# Fitting an antibody Fv to an EthD domain

The site on this EthD domain-containing protein from Nocardiaceae poses a mixed chemical problem. Helices, a strand and loops place greasy side chains beside charged ones, so an antibody must bury the former without stranding the latter.

Target: MEQGILYVTSRPSSREREAEYNEWYGLHLREVCAIPGFTGARRFAPVQDDGPYVAVYDIEAEDITEALAGLYAATAKEGQMQLSDSMQMDPPPTIRLLRLCGTHAVNR

Starting Fv: VH: EVKLEESGGGLVQPGGSMKLSCVASGFFSYFASINWVRQSPEKGLEWVAEISHRVRKLVTYYAESVKGRFTISSDKSKRSVYLQMNNLRAEDTGIYFCSLTILFFTYWGQGTLVTVSS VL: QAVVTQESALTTSPGETVTLTCRSSTGAIDEDNQLNWVQEKPDHLFTGLIGGVNIRNPGVPARFSGSLIGDKAALTITGAQTDDEAIYFCALYTDSQWVFGGGTKLTVL

A model of the two together, with the target as the first chain:
Amino acid sequence: MEQGILYVTSRPSSREREAEYNEWYGLHLREVCAIPGFTGARRFAPVQDDGPYVAVYDIEAEDITEALAGLYAATAKEGQMQLSDSMQMDPPPTIRLLRLCGTHAVNR
Amino acid sequence: EVKLEESGGGLVQPGGSMKLSCVASGFFSYFASINWVRQSPEKGLEWVAEISHRVRKLVTYYAESVKGRFTISSDKSKRSVYLQMNNLRAEDTGIYFCSLTILFFTYWGQGTLVTVSS
Amino acid sequence: QAVVTQESALTTSPGETVTLTCRSSTGAIDEDNQLNWVQEKPDHLFTGLIGGVNIRNPGVPARFSGSLIGDKAALTITGAQTDDEAIYFCALYTDSQWVFGGGTKLTVL
Repeated sequence: MEQGILYVTSRPSSREREAEYNEWYGLHLREVCAIPGFTGARRFAPVQDDGPYVAVYDIEAEDITEALAGLYAATAKEGQMQLSDSMQMDPPPTIRLLRLCGTHAVNR
Repeated sequence: EVKLEESGGGLVQPGGSMKLSCVASGFFSYFASINWVRQSPEKGLEWVAEISHRVRKLVTYYAESVKGRFTISSDKSKRSVYLQMNNLRAEDTGIYFCSLTILFFTYWGQGTLVTVSS
Repeated sequence: QAVVTQESALTTSPGETVTLTCRSSTGAIDEDNQLNWVQEKPDHLFTGLIGGVNIRNPGVPARFSGSLIGDKAALTITGAQTDDEAIYFCALYTDSQWVFGGGTKLTVL
């Protein structure tokens, strides 16, 4: 079993649509986590007003690239995933697939 | 499953016109783009034009060498992308490929040969 | 205009690890760039291998990997096979256009 994350940065299409974007993203997290291999998600808001939002999806699979292939299949089928024009697409979101390479836990 | 099929190539005289077609299942999803790329012995692989899906609109880009002569378009009912090529020149000769990108996954068709010669 | 430069040819042997590189004239290639690796086999058979610098297309064997080495993008074949003999292109998206390298002919002997 491999462990990794899908690291996604994105922005609302405008300040006026930021609330809509964040509400939509709650649905989007659930849709991605329904795909085999995705085990959870966290979203992070920028500390500064002009930074991107970050979504981090946890992945556990024998091959983490197959989980990403599942995401591709879901986005390629019309109607399978809800997309929103409240997310900026020019430029598009950035996506990175990362493999777990180290851990540390604080014992308190 | 992604399927790409180019057609419409052939022999044409300089100054002539030709329209290439690409049947592209999957382009009409939200994170999709189609690029026309041509290959010639002289120049290798050369990008020609892009059409990209931005949720509620399409954006297009062209290589400088083809601006004003080539137009990329799409027809959702036929699941097709087109490249209209006008005022063709000998240097436009090559094998033209339709390449589909969804997210980061890129797929290529078999190519269609365009020969511009007297 | 950006120029993308690749080795013109490399030779390797079955079972060896070989690394192909891709450099941009406009600066260092980083993990936020859109950079693709594409394989060409005889009769113009193009297969997408890697997108987004390091994301393998579905069905591409795990021996192919994408990475960054210094200011270049790299395609590494770990345990090369005789049918990996092909021409490999990198393509960089910059300024709303794709720029292709000249291709690297990989020979596996």

All structures and binding effects here come from computer modelling, not from measurement. Numbering runs sequentially along each chain. Antibody residues carry VH or VL, and residues without a prefix belong to the target. Each variant is built on, and compared with, the best design so far, called the incumbent. The first incumbent is the starting Fv, which the model cannot place confidently.

## CDR-H3, CDR-L2 and the base of CDR-H1

Problem: The VH F105I + VL N54D variant and the starting Fv are predicted to bind about equally. True or false?

Solution: False; the variant is predicted to bind far better and becomes the incumbent. A defined pose emerges, with VH I105 against helix residue Y72 and VL D54 forming a salt bridge with strand residue R96. A branched hydrocarbon suits a tyrosine ring, and a carboxylate offers arginine a charge that asparagine lacks. Either swap, or both, could be responsible.

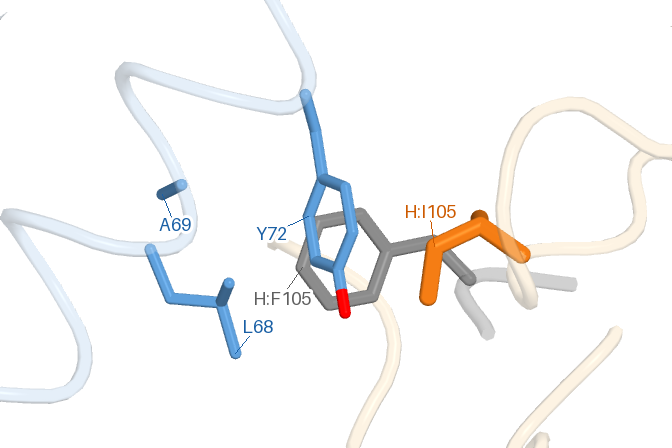
VH F105I near L68, A69 and Y72, with the old side chain gray, the new one orange and target residues blue. Dashes in these pictures mark polar contacts in a single prediction; the description keeps to bonds found in a majority of the models.

Problem: Is the VH G26K variant expected to bind worse?

Solution: Yes, far worse. The glycine only grazes A76, and the lysine finds no lasting partner. VH Y61 gains a hydrogen bond to D90, but VH S29 leaves A76, K77 and E78. Glycine may permit a backbone shape that holds CDR-H1 against that stretch.

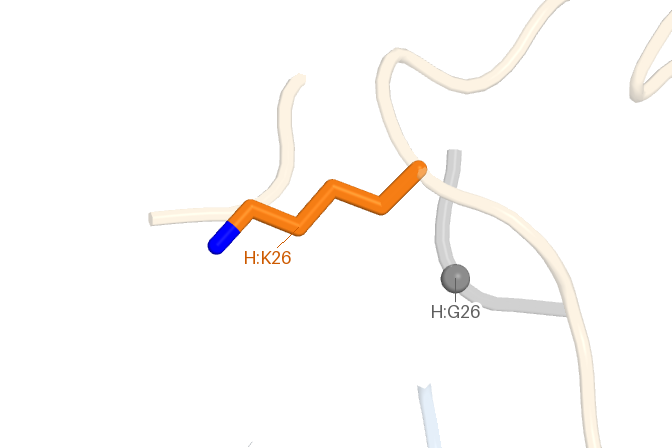
VH G26K, with the old binder laid onto the new pose and no target residue close enough to draw.

Problem: If we make VH I102L + VH L103T, do we lose predicted affinity?

Solution: Yes, it falls steeply, and the pose becomes uncertain. In the incumbent, VH I102 only brushes T75 and A76, while VH L103 rests on L71 and Y72. A shorter, more polar threonine plausibly covers that greasy helix face poorly, though the swaps are not tested separately.

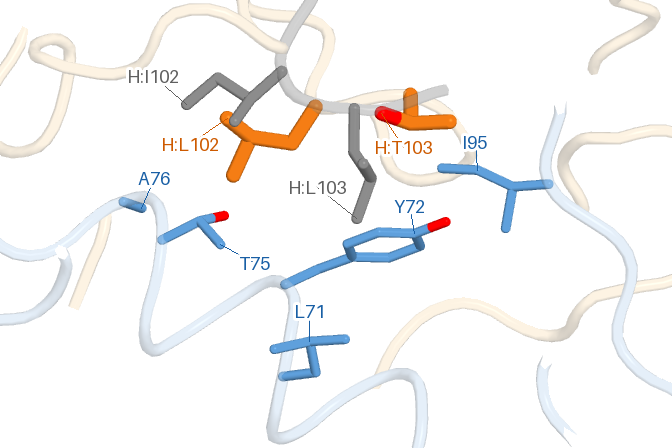
VH I102L + VH L103T near L71, Y72, T75, A76 and I95.

## CDR-H2 and the target's aspartates

Problem: Does VH R56Y hurt predicted binding?

Solution: Yes, badly, leaving no reliable pose. VH R56 forms a salt bridge with D85, despite lying near the like-charged R17. Tyrosine relieves that repulsion but gives up the bridge, and its rigid ring may be awkward in a spot that suits a flexible chain.

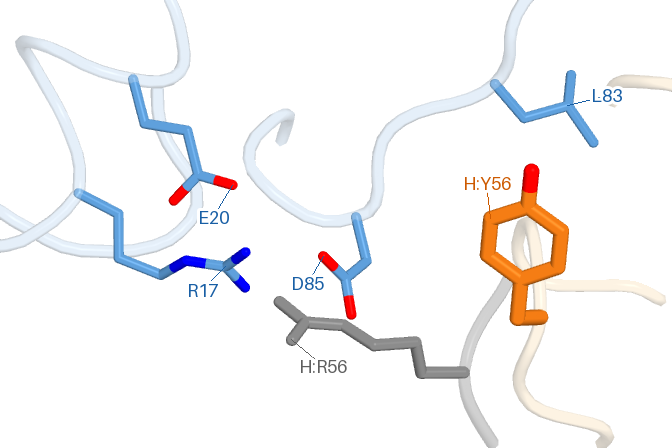
VH R56Y near R17, E20, L83 and D85.

Problem: Tell me whether the VH R54F variant gains or loses predicted affinity.

Solution: It loses a great deal, and the model cannot settle on a pose. VH R54 lies against M89 while pairing with D90. Phenylalanine could in principle cover methionine, but it probably lacks the reach and polar tip that this mixed patch favors.

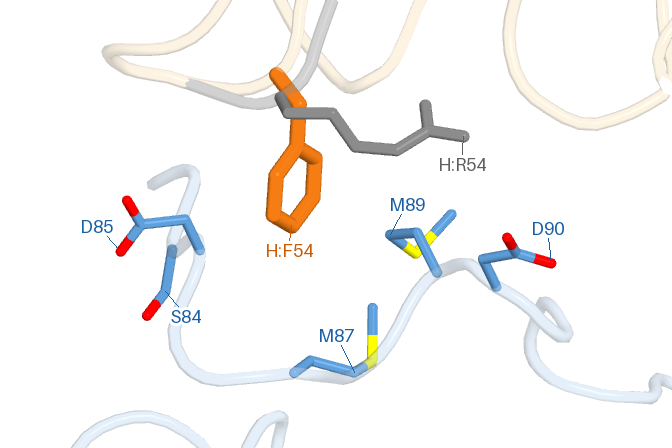
VH R54F near S84, D85, M87, M89 and D90.

## CDR-H1, CDR-H2 and the VL loops

Problem: The VH S29E + VL I55M variant and the incumbent are expected to bind about equally. True or false?

Solution: False; the variant is predicted to bind far worse, with no dependable pose. VH S29 hydrogen-bonds to the T75 backbone and nestles against A76, K77 and E78, while VL I55 touches I95. Glutamate may crowd the serine's niche and repel E78, although the methionine could also contribute.

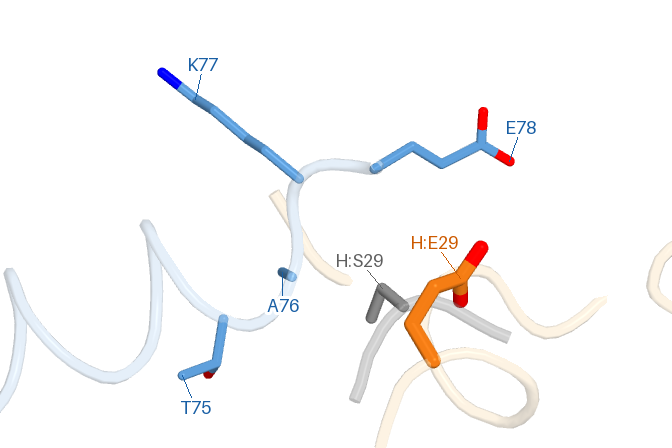
VH S29E near T75, A76, K77 and E78.

Problem: Is the VH V55T + VH R56L variant expected to bind worse?

Solution: Yes, worse, though the pose survives. VH V55 spans L83, S84 and D85, whereas threonine touches only D85. Leucine also touches D85 but cannot replace the arginine's salt bridge. VH Y30 gains contact with Q82 and a backbone hydrogen bond to T75, while VH S29 loses K77 and E78 and VH F31 loses S84. Since this setback is milder than VH R56Y, the missing charge alone may not explain that earlier result.

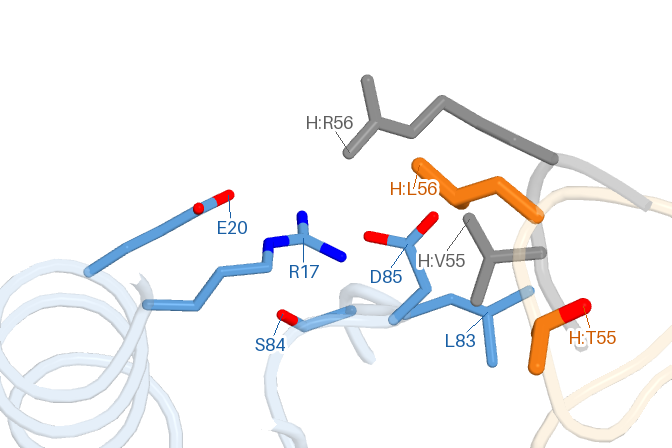
VH V55T + VH R56L near R17, L83, S84 and D85.

Problem: If we make VH S29L + VL Q34E, do we lose predicted affinity?

Solution: Yes, heavily, and no convincing pose remains. Leucine removes the hydroxyl from the serine's niche beside T75 to E78, while glutamate puts a charge where VL Q34 meets nonpolar P92. Both replacements of VH S29 are bulkier, suggesting limited room, but each comes with a second swap.

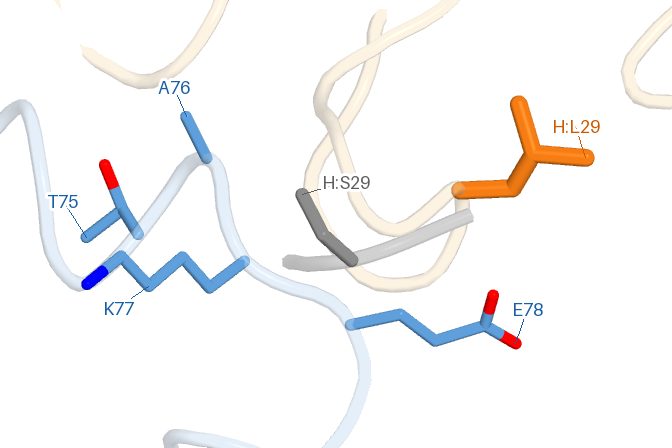
VH S29L near T75, A76, K77 and E78, with the variant laid onto the earlier design's pose.

Problem: Does VH F31T + VH R54Y hurt predicted binding?

Solution: Yes, severely; the model no longer places the Fv with confidence. VH F31 covers a largely hydrophobic patch of W24, L83, S84, M87 and M89, which threonine is probably too small to fill. Tyrosine also removes the charge facing D90. A ring at VH 54 has already fared badly alone, so the threonine's share is unknown.

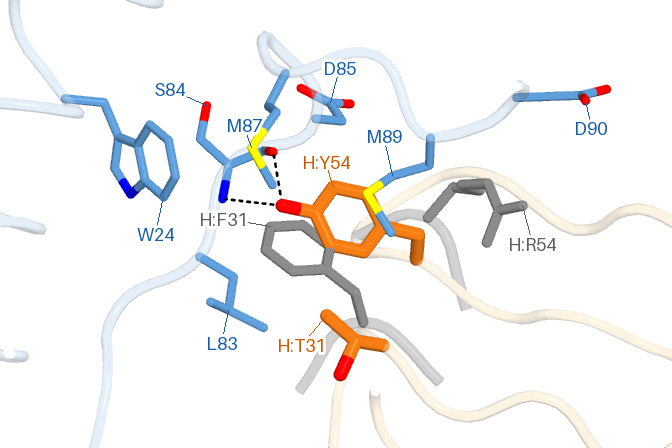
VH F31T + VH R54Y near W24, L83, M87, M89 and D90.

Problem: Tell me whether the VL Q34L variant gains or loses predicted affinity.

Solution: It loses affinity in the model. Leucine touches P92 just as glutamine does, yet VH F31 slips away from W24 and L83. The local contacts do not explain this; the glutamine may help position neighboring loops.

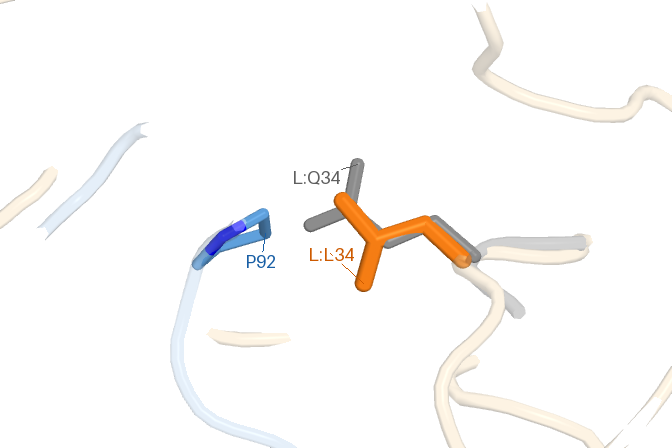
VL Q34L beside P92.

## Around Y72 and the neighboring loops

Problem: The VH F104L + VH I105F variant and the incumbent are predicted to bind about equally. True or false?

Solution: False; the variant is expected to bind far worse, in a shifted pose. VH 104 keeps I95 but loses T94, while the restored ring at VH 105 reaches L68 and A69 as well as Y72. VH I102 gains Y72 and VL I55 gains L97, but VL R56 approaches the like-charged R99. VH S29 loses K77 and E78, and VH Y30 loses M81. The larger ring may win local contact by displacing the rest of the Fv, though the leucine could share responsibility.

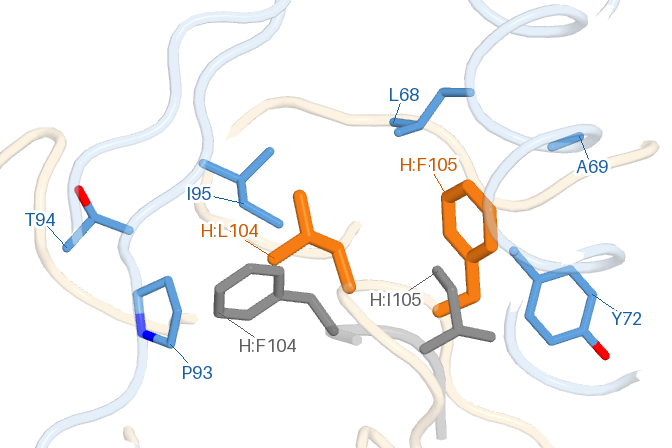
VH F104L + VH I105F near L68, A69, Y72, T94 and I95.

Problem: Is the VH L103F + VL P58I variant expected to bind worse?

Solution: Yes, far worse, without a trustworthy pose. VH L103 sits on L71 and Y72, and VL P58 also meets Y72. Both swaps remain hydrophobic, so shape is the likelier problem: phenylalanine adds bulk, and isoleucine removes proline's backbone constraint.

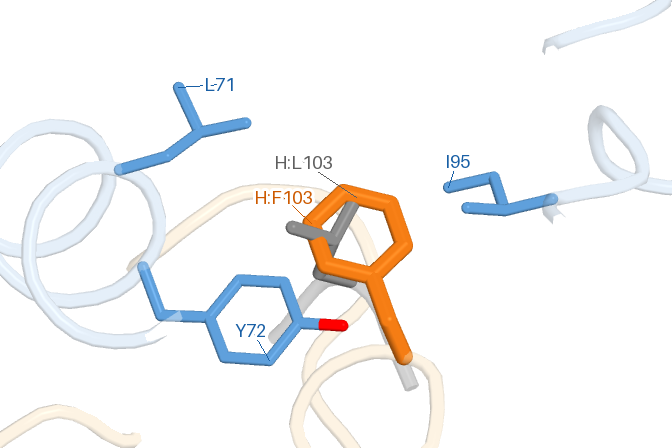
VH L103F near L71, Y72 and I95.

Problem: If we make VH F28H + VL P58A, do we lose predicted affinity?

Solution: Yes, it drops sharply, and the pose is unresolved. VH F28 hardly reaches E78, so its direct contact explains little, though it may support its own loop. Alanine offers Y72 less surface than VL P58 does. Both variants lacking this proline fare poorly, but neither isolates it.

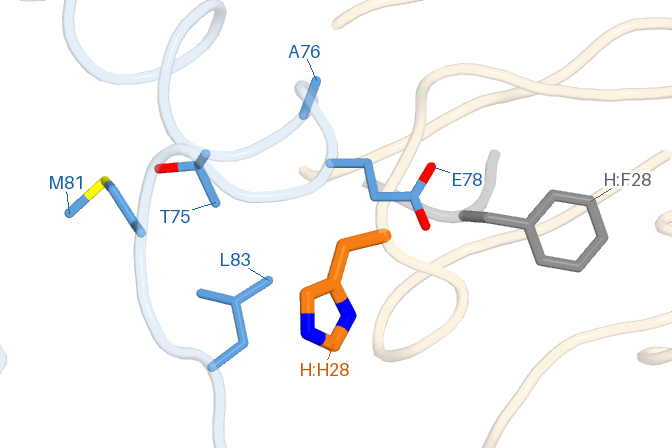
VH F28H near T75, A76, E78, M81 and L83.

Problem: Does VH Y30N + VH R54K hurt predicted binding?

Solution: Yes, greatly, and the placement again becomes unreliable. VH Y30 hydrogen-bonds to H28 and lies against H28, T75, M81 and L83, a span that asparagine is unlikely to match. Lysine keeps the positive charge near D90 but lacks arginine's broad, flat tip. Either change might account for the loss.

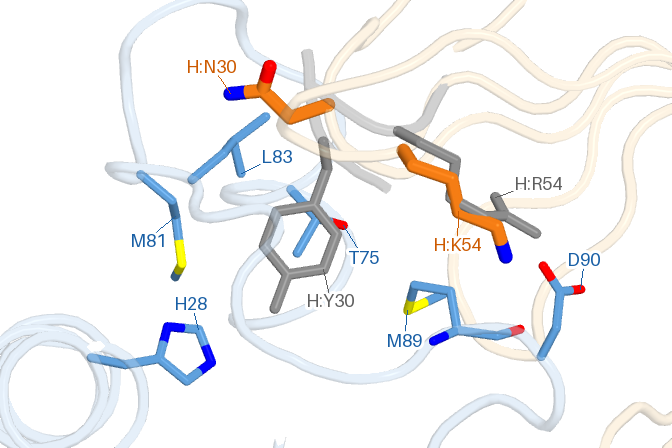
VH Y30N + VH R54K near H28, M81, L83, M89 and D90, with the variant laid onto the earlier design's pose.

## The I95 strand and the adjacent helix

Problem: Tell me whether the VL I55L variant gains or loses predicted affinity.

Solution: It gains affinity in the model and becomes the incumbent. Leucine keeps the contact with I95, while VH F104 now also reaches P92 and P93, and VL Q34 lets go of P92. Moving the branch point away from the backbone, at the same size, may let CDR-H3 settle closer to the strand.

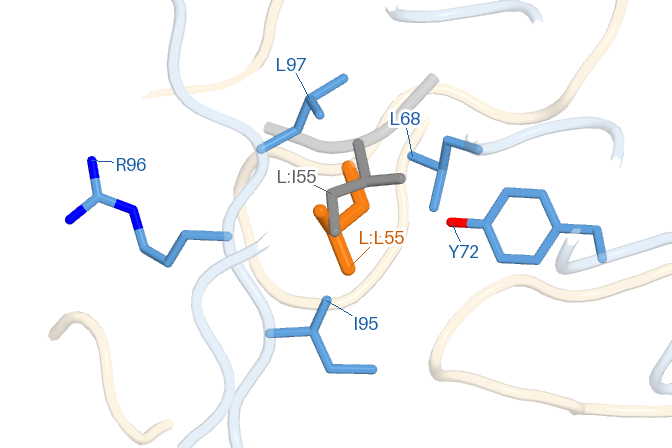
VL I55L near L68, Y72, I95, R96 and L97.

Problem: The VH I102N + VH F104L variant and the incumbent are expected to bind about equally. True or false?

Solution: False; the variant is predicted to bind far worse. Asparagine trades light contact with Y72, T75 and A76 for a hydrogen bond to T75. Leucine touches only T94, where VH F104 spans P92 through I95. VL Q34 regains P92, but VH S29 loses A76, K77 and E78. The new bond apparently cannot repay the lost packing.

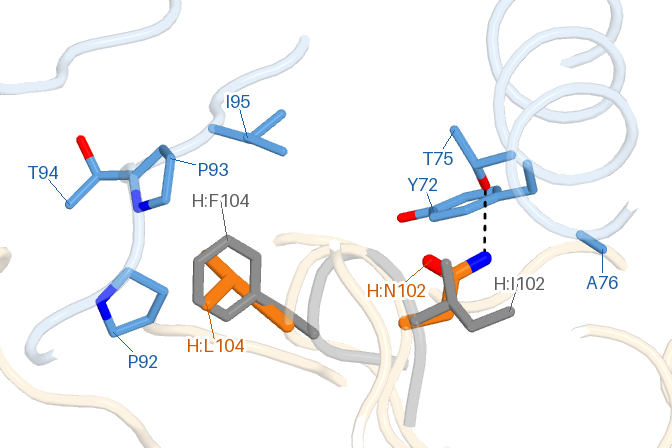
VH I102N + VH F104L near Y72, T75, P92, T94 and I95.

Problem: Is the VH F104H + VH Y107M variant expected to bind worse?

Solution: No, better, and it takes over as incumbent. Histidine gives up packing on P92, P93 and T94, but keeps I95 and hydrogen-bonds to the P93 backbone. Methionine, like the tyrosine before it, only skims Y72. VL E31 gains a salt bridge with R96, VL D54 packs against that arginine, and VL Q34 returns to P92. A polar ring plausibly suits an exposed backbone, though neither swap is tested alone.

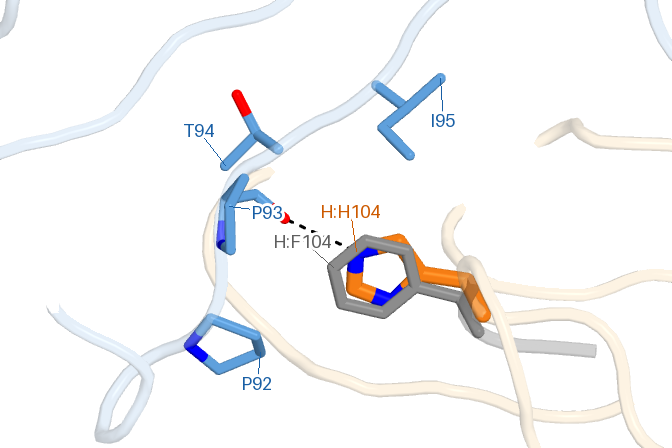
VH F104H near P92, P93, T94 and I95.

Problem: If we make VH I102P, do we lose predicted affinity?

Solution: Yes, by a wide margin. VH I102 now rests on Y72, which proline scarcely reaches. VH S29 loses E78 and its hydrogen bond to the A76 backbone, and VH Y30 loses T75. Proline may reshape CDR-H3 and disturb CDR-H1 next door.

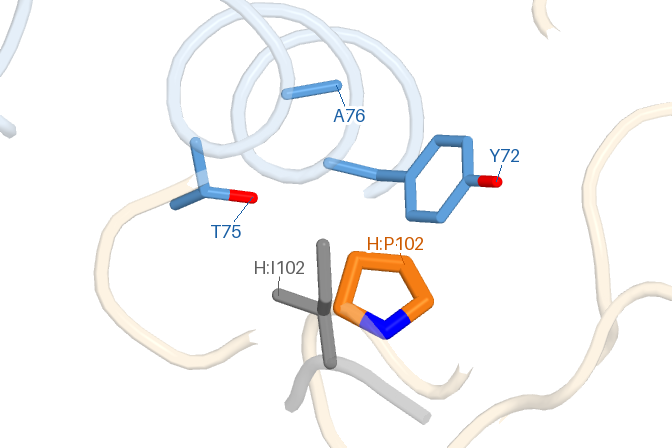
VH I102P near Y72, T75 and A76.

## What this target wants

The best design carries VH F104H + VH F105I + VH Y107M + VL N54D + VL I55L. It has a confident modelled interface and is predicted to bind far better than the starting Fv.

Final Fv: VH: EVKLEESGGGLVQPGGSMKLSCVASGFFSYFASINWVRQSPEKGLEWVAEISHRVRKLVTYYAESVKGRFTISSDKSKRSVYLQMNNLRAEDTGIYFCSLTILHITMWGQGTLVTVSS VL: QAVVTQESALTTSPGETVTLTCRSSTGAIDEDNQLNWVQEKPDHLFTGLIGGVDLRNPGVPARFSGSLIGDKAALTITGAQTDDEAIYFCALYTDSQWVFGGGTKLTVL

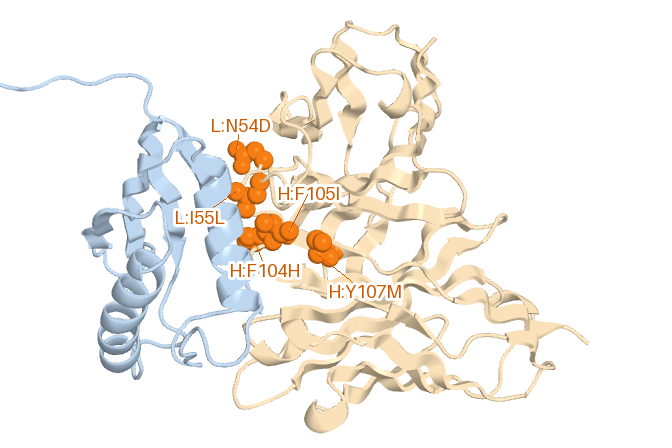
The final complex, with the target pale blue, the binder pale orange and side chains that differ from the start as orange spheres.

On the helix around L71 and Y72, the predictions favor branched aliphatic side chains at VH I102, VH L103 and VH I105, with VL P58 retained nearby. Along the strand, they favor VL L55 on I95, a hydrogen-bonding ring at VH H104 beside P93, and the acids VL E31 and VL D54 facing R96. VL Q34 is preferred to leucine beside P92.

Across the target's loops, they favor a small, polar VH S29 against A76 to E78, and aromatic VH Y30 and VH F31 over M81, L83, M87 and M89. Arginine is preferred at VH R54, on M89, and at VH R56, paired with D85. Framework residues VH K76 and VH R79 also pair with E78, though neither is varied.

The predictions discourage lysine at VH 26, proline at VH 102 and rings in place of the CDR-H2 arginines. On the weaker evidence of paired swaps, they also discourage bulk at VH 29 and leucine at VH 104. Several setbacks pull CDR-H1 off the target even when the swap lies elsewhere, so a new local contact is best judged by what happens across the whole interface.